The site considered here on dihydromonapterin reductase, an enzyme from Actinomycetota, poses a problem of mixed chemistry. It is built largely from loops, in which nonpolar side chains lie among charges of both signs and exposed backbone. A binder has to cover the greasy parts without leaving polar groups stranded. Ours is a 63-residue helical minibinder.

Target sequence: MYLDAKALTGRTVLLTGASGGIGAVTARALAAADATVIAHYRTQREGAEQAVEDLPEGRKLVLKGDLDTPAAARELWRAALAWDPDVDVVVLNAGVIPDTPFDGPDEVWDAGWQEALQVNVIGTGALMREAARYFVGRGSGTIIVLSSWAAEQGSRLRDLTSYAASKAAVRNLAQTFARNFAREGLRVYVLAPGVVNAGMAIAGQDDAQTRAVADGLAMGRLVEAGEIAALIAFLATDAVPSLSGSTVDVNGASYVR

Starting binder: SREEKRMLLEEYEKFLRFLKQEIAFMEANGSDPEEIERYKRFYKRILKQYLEAKEEFEEEERQ

Structure prediction before any mutation:
């Protein structure tokens, strides 16, 4: 771990999508830095519980919620504040990647687009707006948004349309909030991870296929979830507030701009 | 161009790895079986596209 074990003492973080992947590793990093963590999940309660297991009961909440409608997102925000009105940081990590087949049936394309926009943009955007209004009213607060490499230049994959577009949309919304509410004490950071190794042992994983992917990357390895988590924890300290409004690419130089 | 096709193959490889990790996570944590099957179908279709693109690239390399 790259942070002091007390770097986030006294900070309360609402983390969406805490049950697995980047979210679970991030929850552990925040806990290791002594944050109070509200670990949100949609369906996987045990994963969220495990991710914050090292925190005492008074410094964690495992919170179920949906992000598929604005009302559900607002309900999640209200539940977080009801438990701890001193939320300082919101990490918007939850999202979905529905299939949107270019050459497939219309109804599959349409349903995938609706799902991506409803969860990644509309619901996430409603939650972002609630957090931003709260932080602006208090004169301080931090939002950290997970975007994607796919948002920056368009995906080369013809079927990765709704997800890529949704990640560009949420990035732009974050940038809009950052530049409009900076004087009111809002900080908004965007991360654009590349393909991340979540650190899970994957049953049936072909080692040759994994090596082929790694050999094609500029660094010769995948981005580790721990690297993303460490950066999120660092940003949550607000040690470099001038990063507000920036998008930080974490893809091992797989593309440059 | 040849470089753009290589970059396309690399993007496929990255996304296939990501989907496989997501499927493994969902199976390990008892996610909705219908959601798992949707991800598996997505993975299979992307894999087919990748293998076709890879074959075309490798045939061009031999010429």

Every structure and outcome below is a model's prediction of the interface, and none comes from a laboratory measurement. Each mutant is made from, and compared with, the best design so far, called the baseline.

Mutating arginine 17 to phenylalanine, in the binder's first helix, greatly raises predicted binding. The starting design has no reliable placement on the target, whereas the new ring settles against the target's Val195, Gln205, Val213 and Leu222. This mostly nonpolar patch probably welcomes an aromatic ring because burying it carries none of the cost of desolvating a charge. The mutant becomes the baseline.

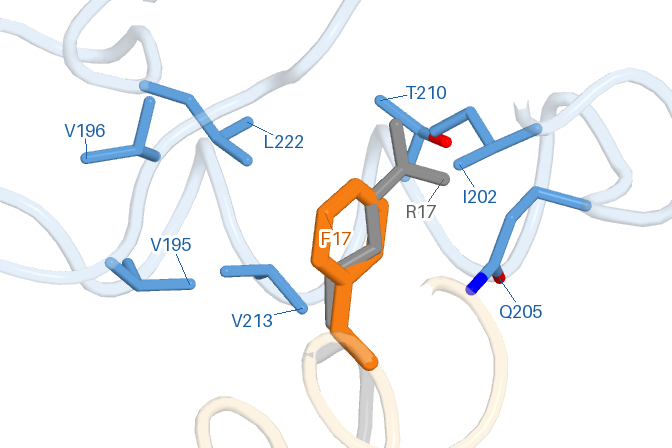
Arginine 17 to phenylalanine near the target's Val195, Val213 and Leu222, with the old side chain gray, the new one orange and target residues blue. Here and below, any dashes link polar atoms that lie close in one sampled model; the discussion ignores those that don't recur across predictions.

The mutant combining glutamate 11 to tryptophan with methionine 26 to histidine is predicted to bind less tightly than the baseline. Glu11, in the first helix, forms a salt bridge with the target's Arg156 and hydrogen bonds to that residue's backbone and to Ser155. Tryptophan packs in the same place but makes none of these bonds. Binder position 26 loses only a glancing contact with the target's Gln44, so the missing polar bonds are the likelier cause.

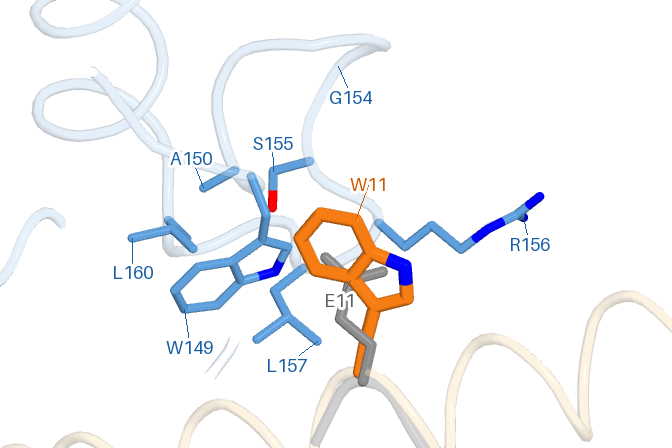
Glutamate 11 to tryptophan beside the target's Trp149, Ser155, Arg156 and Leu157.

Phenylalanine 25 to methionine, serine 31 to alanine and arginine 45 to threonine are together neutral for predicted binding. The binder's Met25 finds the target's Met200, and its loop residue 31 trades a hydrogen bond to the target's Gln44 for packing. In the second helix, Thr45 gives up salt bridges to the target's Asp99 and Asp159. Either those bridges are worth little, or gains elsewhere offset them, such as a new hydrogen bond from the binder's Asn29 to the target's Ser19 backbone. The baseline stays.

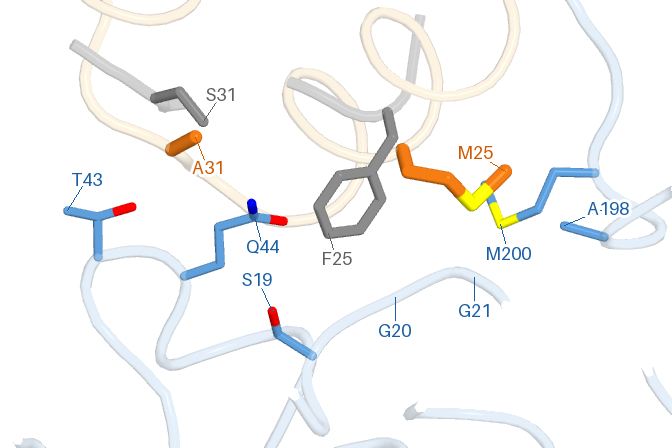
Phenylalanine 25 to methionine and serine 31 to alanine, with the target's Gly21, Gln44 and Met200.

After phenylalanine 17 to tyrosine, the modelled binder holds on about as tightly as the baseline. The ring keeps all four of its target partners and adds Thr210. The patch seems to need the ring and merely tolerate the hydroxyl, and phenylalanine is retained.

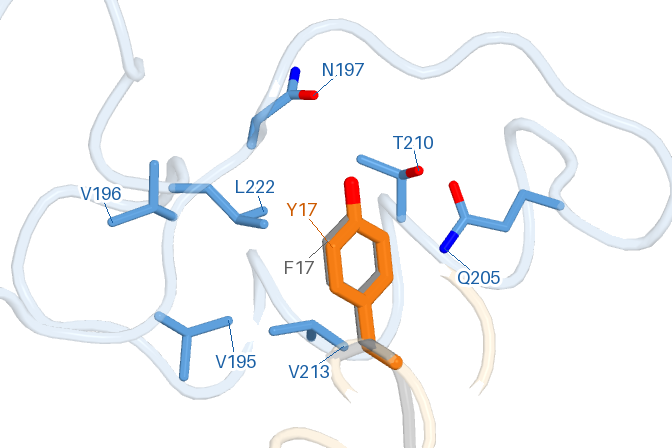
Phenylalanine 17 to tyrosine among the target's Val195, Thr210, Val213 and Leu222.

With glutamate 11 to threonine, tyrosine 12 to methionine and arginine 45 to glutamine, predicted association is strongly disfavored. The binder no longer has a dependable position on the target. The mutations remove Glu11's polar bonds, the Tyr12 ring that lay on the target's Leu157, and Arg45's charge. Since an uncharged residue 45 was tolerated earlier, suspicion falls on the first two, though neither is tested alone.

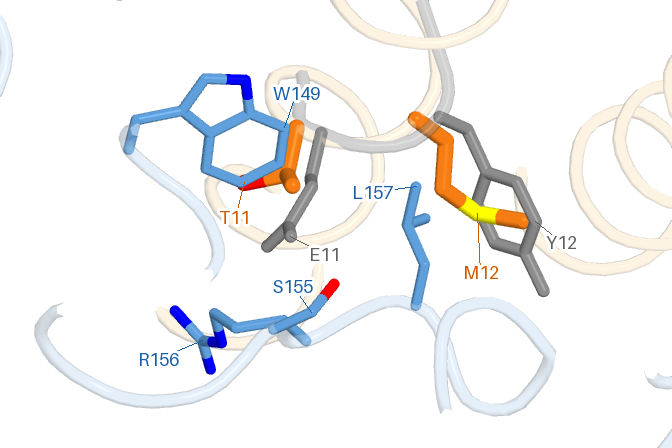
Glutamate 11 to threonine and tyrosine 12 to methionine, by the target's Trp149, Arg156 and Leu157.

Phenylalanine 18 to aspartate, with glutamine 21 to tyrosine, lowers predicted binding. In the middle of the first helix, Phe18 rests on the target's Ile97, while the short, charged aspartate only grazes Trp149 and Val195. The binder's Gln21 hydrogen bonds to the target backbone at Val196 and Ala198; tyrosine exchanges these two bonds for one to the target's Gly21, with broader packing. Either the lost nonpolar cover or the lost backbone bonds could account for the decline.

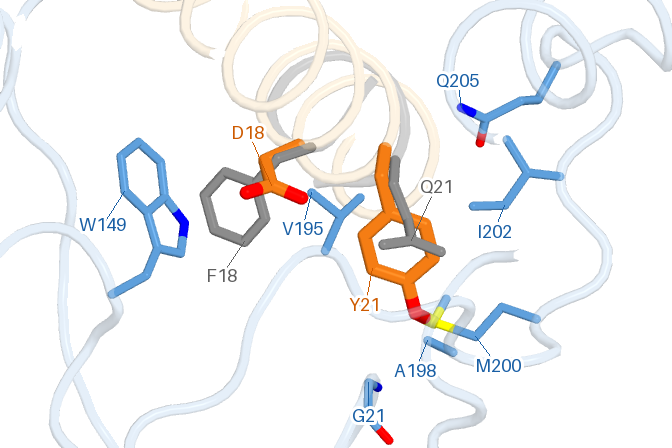
Glutamine 21 to tyrosine and phenylalanine 18 to aspartate, with the target's Gly21, Trp149, Val195 and Ala198.

The mutant carrying glutamate 10 to glutamine and isoleucine 46 to methionine is expected to bind more tightly than the baseline. Binder residue 10 skims the target's Gly216 both before and after. In the second helix, Ile46 hardly reaches the target's Asp159, but the longer, flexible methionine packs against Leu157, a plausible nonpolar gain. The binder's Phe18 also picks up the target's Trp149 and Tyr163, and its Glu11 shifts a hydrogen bond from Ser155 to Trp149. The credit cannot be divided, and both mutations enter the baseline.

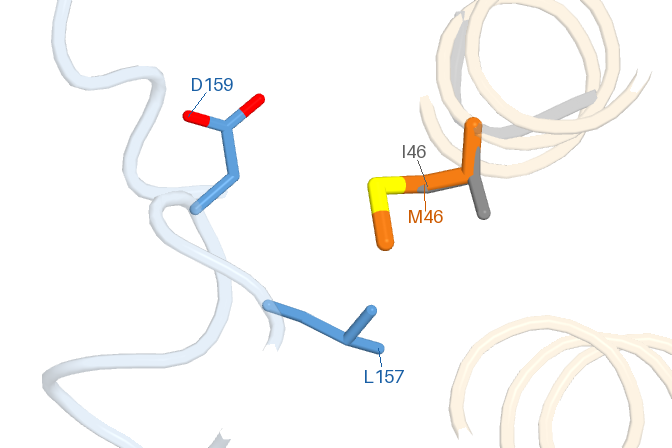
Isoleucine 46 to methionine beside the target's Leu157 and Asp159.

Methionine 7 to leucine, lysine 14 to methionine and alanine 24 to valine, all in the first helix, amount to a draw in predicted binding. Leu7 lies on the target's Arg156 as methionine does. Met14 adds the target's Trp149 and Leu217 to lysine's contact with Val195, and Val24 meets Ile202 more fully. The extra nonpolar contact brings no evident benefit, and the set is dropped.

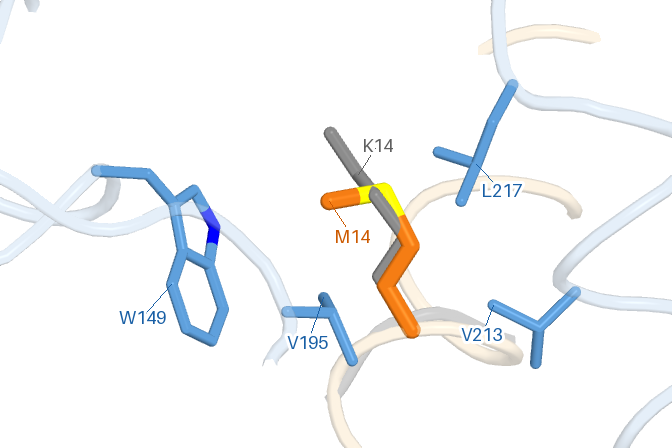
Lysine 14 to methionine among the target's Trp149, Val195 and Leu217.

After alanine 28 to arginine, the computed hold on the target is about that of the baseline. Near the end of the first helix, the long side chain lies along the target's Met200, which alanine scarcely reaches. Meanwhile the binder's Glu22 loses contact with the target's Ile97, perhaps cancelling any gain. The baseline is unchanged.

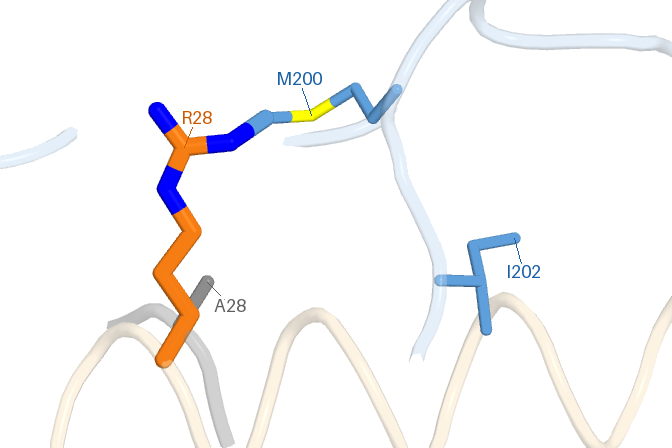
Alanine 28 to arginine near the target's Met200 and Ile202.

For methionine 7 to leucine with alanine 24 to valine, predicted association is on par with the baseline. Leucine again lies on the target's Arg156, but this time valine has no lasting target contact, which suggests that its packing is marginal.

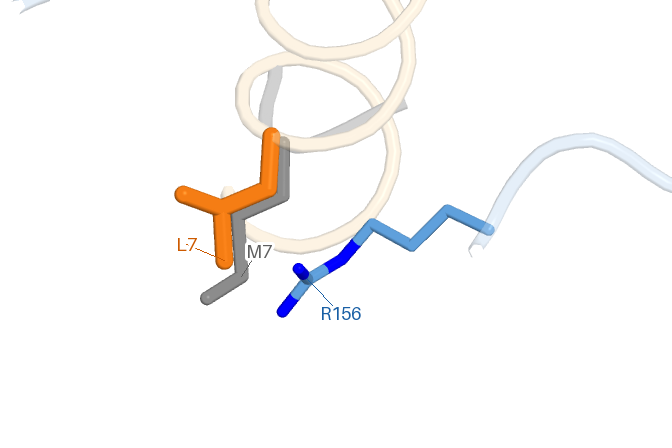
Methionine 7 to leucine against the target's Arg156.

Pairing methionine 7 to leucine with alanine 28 to arginine keeps predicted binding steady. These side chains meet the target's Arg156 and Met200 as before. The binder's Phe25 slides from the target's Gly21 and Ala198 to Ser19 and Gly20, apparently an even exchange.

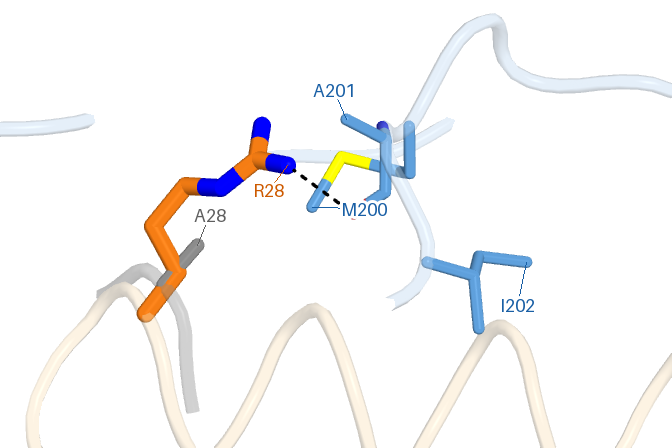
Alanine 28 to arginine with the target's Met200, Ala201 and Ile202.

The single mutant alanine 24 to valine is predicted to bind about as tightly as the baseline. Valine turns a light touch on the target's Ile202 into packing, but two added methyl groups seem to bury too little to matter. None of these neutral mutants is adopted.

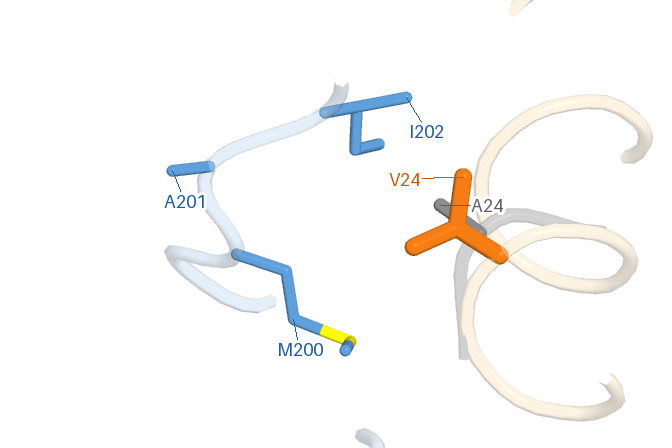
Alanine 24 to valine beside the target's Met200 and Ile202.

Methionine 7 to aspartate with methionine 46 to tyrosine is a heavy loss for predicted binding. Aspartate might seem a natural partner for the target's Arg156, yet it forms no salt bridge and gives up most of methionine's packing. Tyr46 leaves the target's Leu157 for Asp159, and the binder's Glu11 and Phe18 both lose their contacts with the target's Trp149. The pair appears to unseat this end of the interface, although the blame cannot be apportioned.

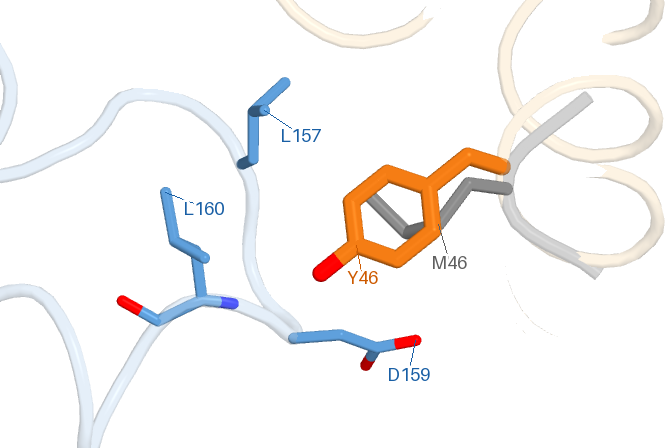
Methionine 46 to tyrosine near the target's Leu157, Asp159 and Leu160.

After glutamate 13 to arginine, phenylalanine 25 to serine and alanine 28 to arginine, the binder is predicted to hold on more tightly than the baseline. Arg13 packs on the target's Ala212, which glutamate only brushes. Ser25 surrenders most of the ring's contact with the target's Gly21, Ala198 and Met200, while Arg28 lies on Met200 and now hydrogen bonds to the Ala201 backbone. The binder's Gln10 also gains a bond to the target's Val213 backbone, and its Lys14 reaches Trp149. Arg28 alone was neutral, so its companions probably contribute, perhaps by letting the helix sit differently. All three are carried forward.

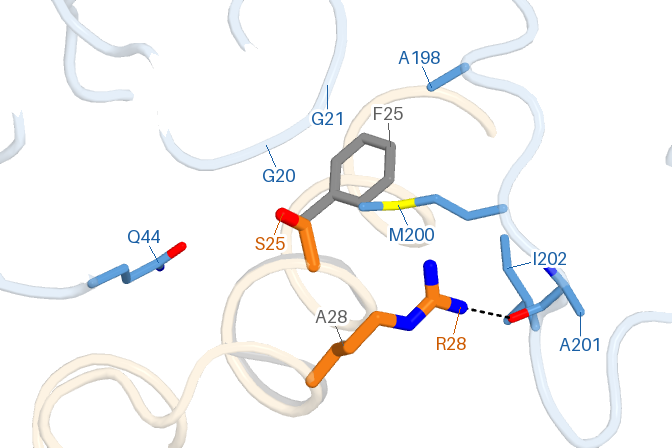
Phenylalanine 25 to serine and alanine 28 to arginine, with the target's Gly21, Met200 and Ala201.

With glutamate 22 to aspartate, serine 25 to glutamate and arginine 45 to glutamate, computed association is far less favorable than for the baseline. No trustworthy complex emerges. In the baseline, Arg45 pairs with the target's Asp99 and Asp159, so a carboxylate here would likely be repelled, a harsher change than losing the charge. Shortening the binder's Glu22, which rests on the target's Ile97, and putting an acid near the target's Gly20 and Gly21 may also hurt.

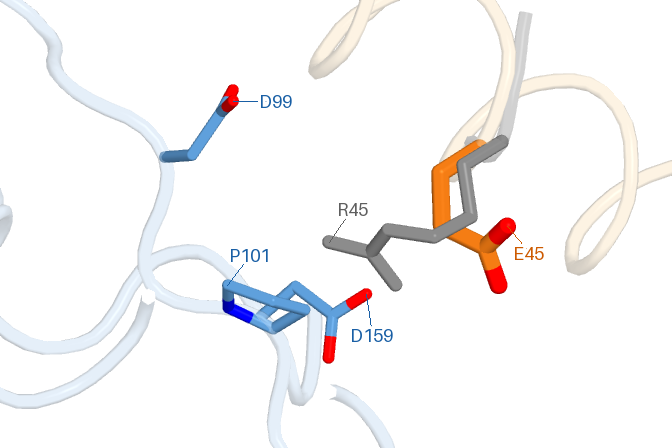
Arginine 45 to glutamate, with the target's Asp99, Pro101 and Asp159.

Arginine 13 to tryptophan lowers predicted binding. The indole leaves the target's Ala212 for Gln209, Thr210 and Val213. The binder's Phe17 then loses the target's Val195, and its Lys14 loses Trp149, while its Glu11 trades a bond to Trp149 for bonds to Ser155 and the Arg156 backbone. The bulky ring may gain its own contacts by displacing better ones.

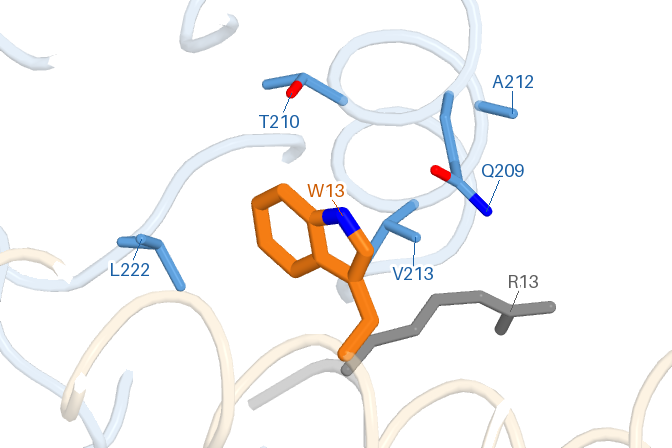
Arginine 13 to tryptophan beside the target's Gln209, Thr210, Ala212 and Val213.

The mutant with methionine 7 to leucine alone is expected to bind about as tightly as the baseline. Both side chains pack on the target's Arg156, so either nonpolar residue seems to serve. Added packing of the binder's Gln21 on the target's Asn197 and Ala198 makes no clear difference, and methionine stays.

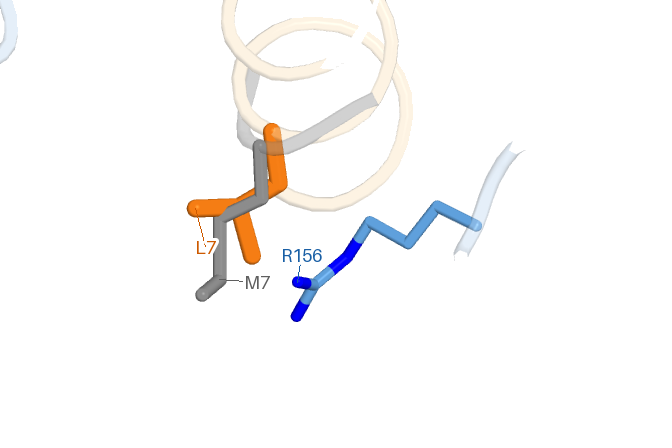
Methionine 7 to leucine next to the target's Arg156.

Glutamate 35 to aspartate with arginine 45 to lysine is neutral for predicted binding. Both mutations, in the second helix, conserve charge: Asp35 still pairs with the target's Arg42, and Lys45 with Asp99 and Asp159. Lysine loses the packing on the target's Pro101, while aspartate no longer crowds the like-charged Glu115, which now pairs with the binder's Arg38. These changes apparently balance, and the baseline stands.

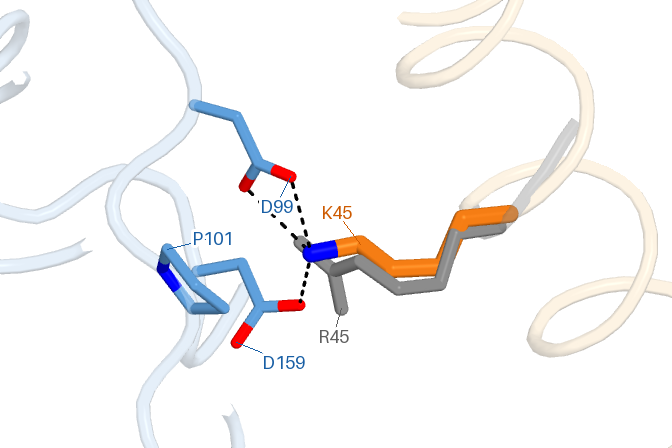
Arginine 45 to lysine facing the target's Asp99, Pro101 and Asp159.

The best design overall therefore carries Gln10, Arg13, Phe17, Ser25, Arg28 and Met46. Its interface is confidently modelled, and its predicted binding far exceeds that of the start.

Final binder: SREEKRMLLQEYRKFLFFLKQEIASMERNGSDPEEIERYKRFYKRMLKQYLEAKEEFEEEERQ

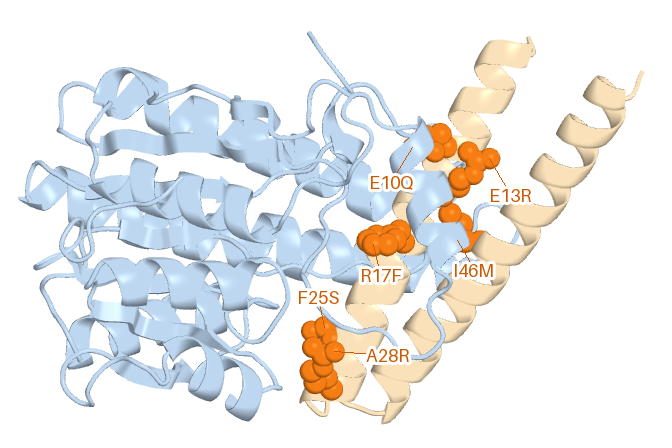
The final complex, with the target pale blue, the binder pale orange and the side chains that differ from the start as orange spheres.

The predictions favor, above all, an aromatic ring at binder position 17, phenylalanine or tyrosine, against the target's Val195, Val213 and Leu222. Support from the other positions is inferred mostly from combined mutations. Phe18 covers the target's Ile97, Trp149 and Tyr163, Tyr12 and Met46 cover its Leu157, and methionine or leucine at binder position 7 lies on its Arg156. Among the binder's polar residues, Glu11 bonds near the target's Trp149, while Gln10, Gln21 and Arg28 bond to target backbone, the last in company with Arg13 and a small residue at 25. Arginine or lysine at 45 complements the target's two aspartates, though that charge can be spared.

The predictions argue against tryptophan at binder position 13 and, less certainly, against replacing Glu11 or Gln21, tyrosine at 46, and acids at 7, 18, 25 or 45. Extra nonpolar bulk at 14 or 24 brings no predicted gain.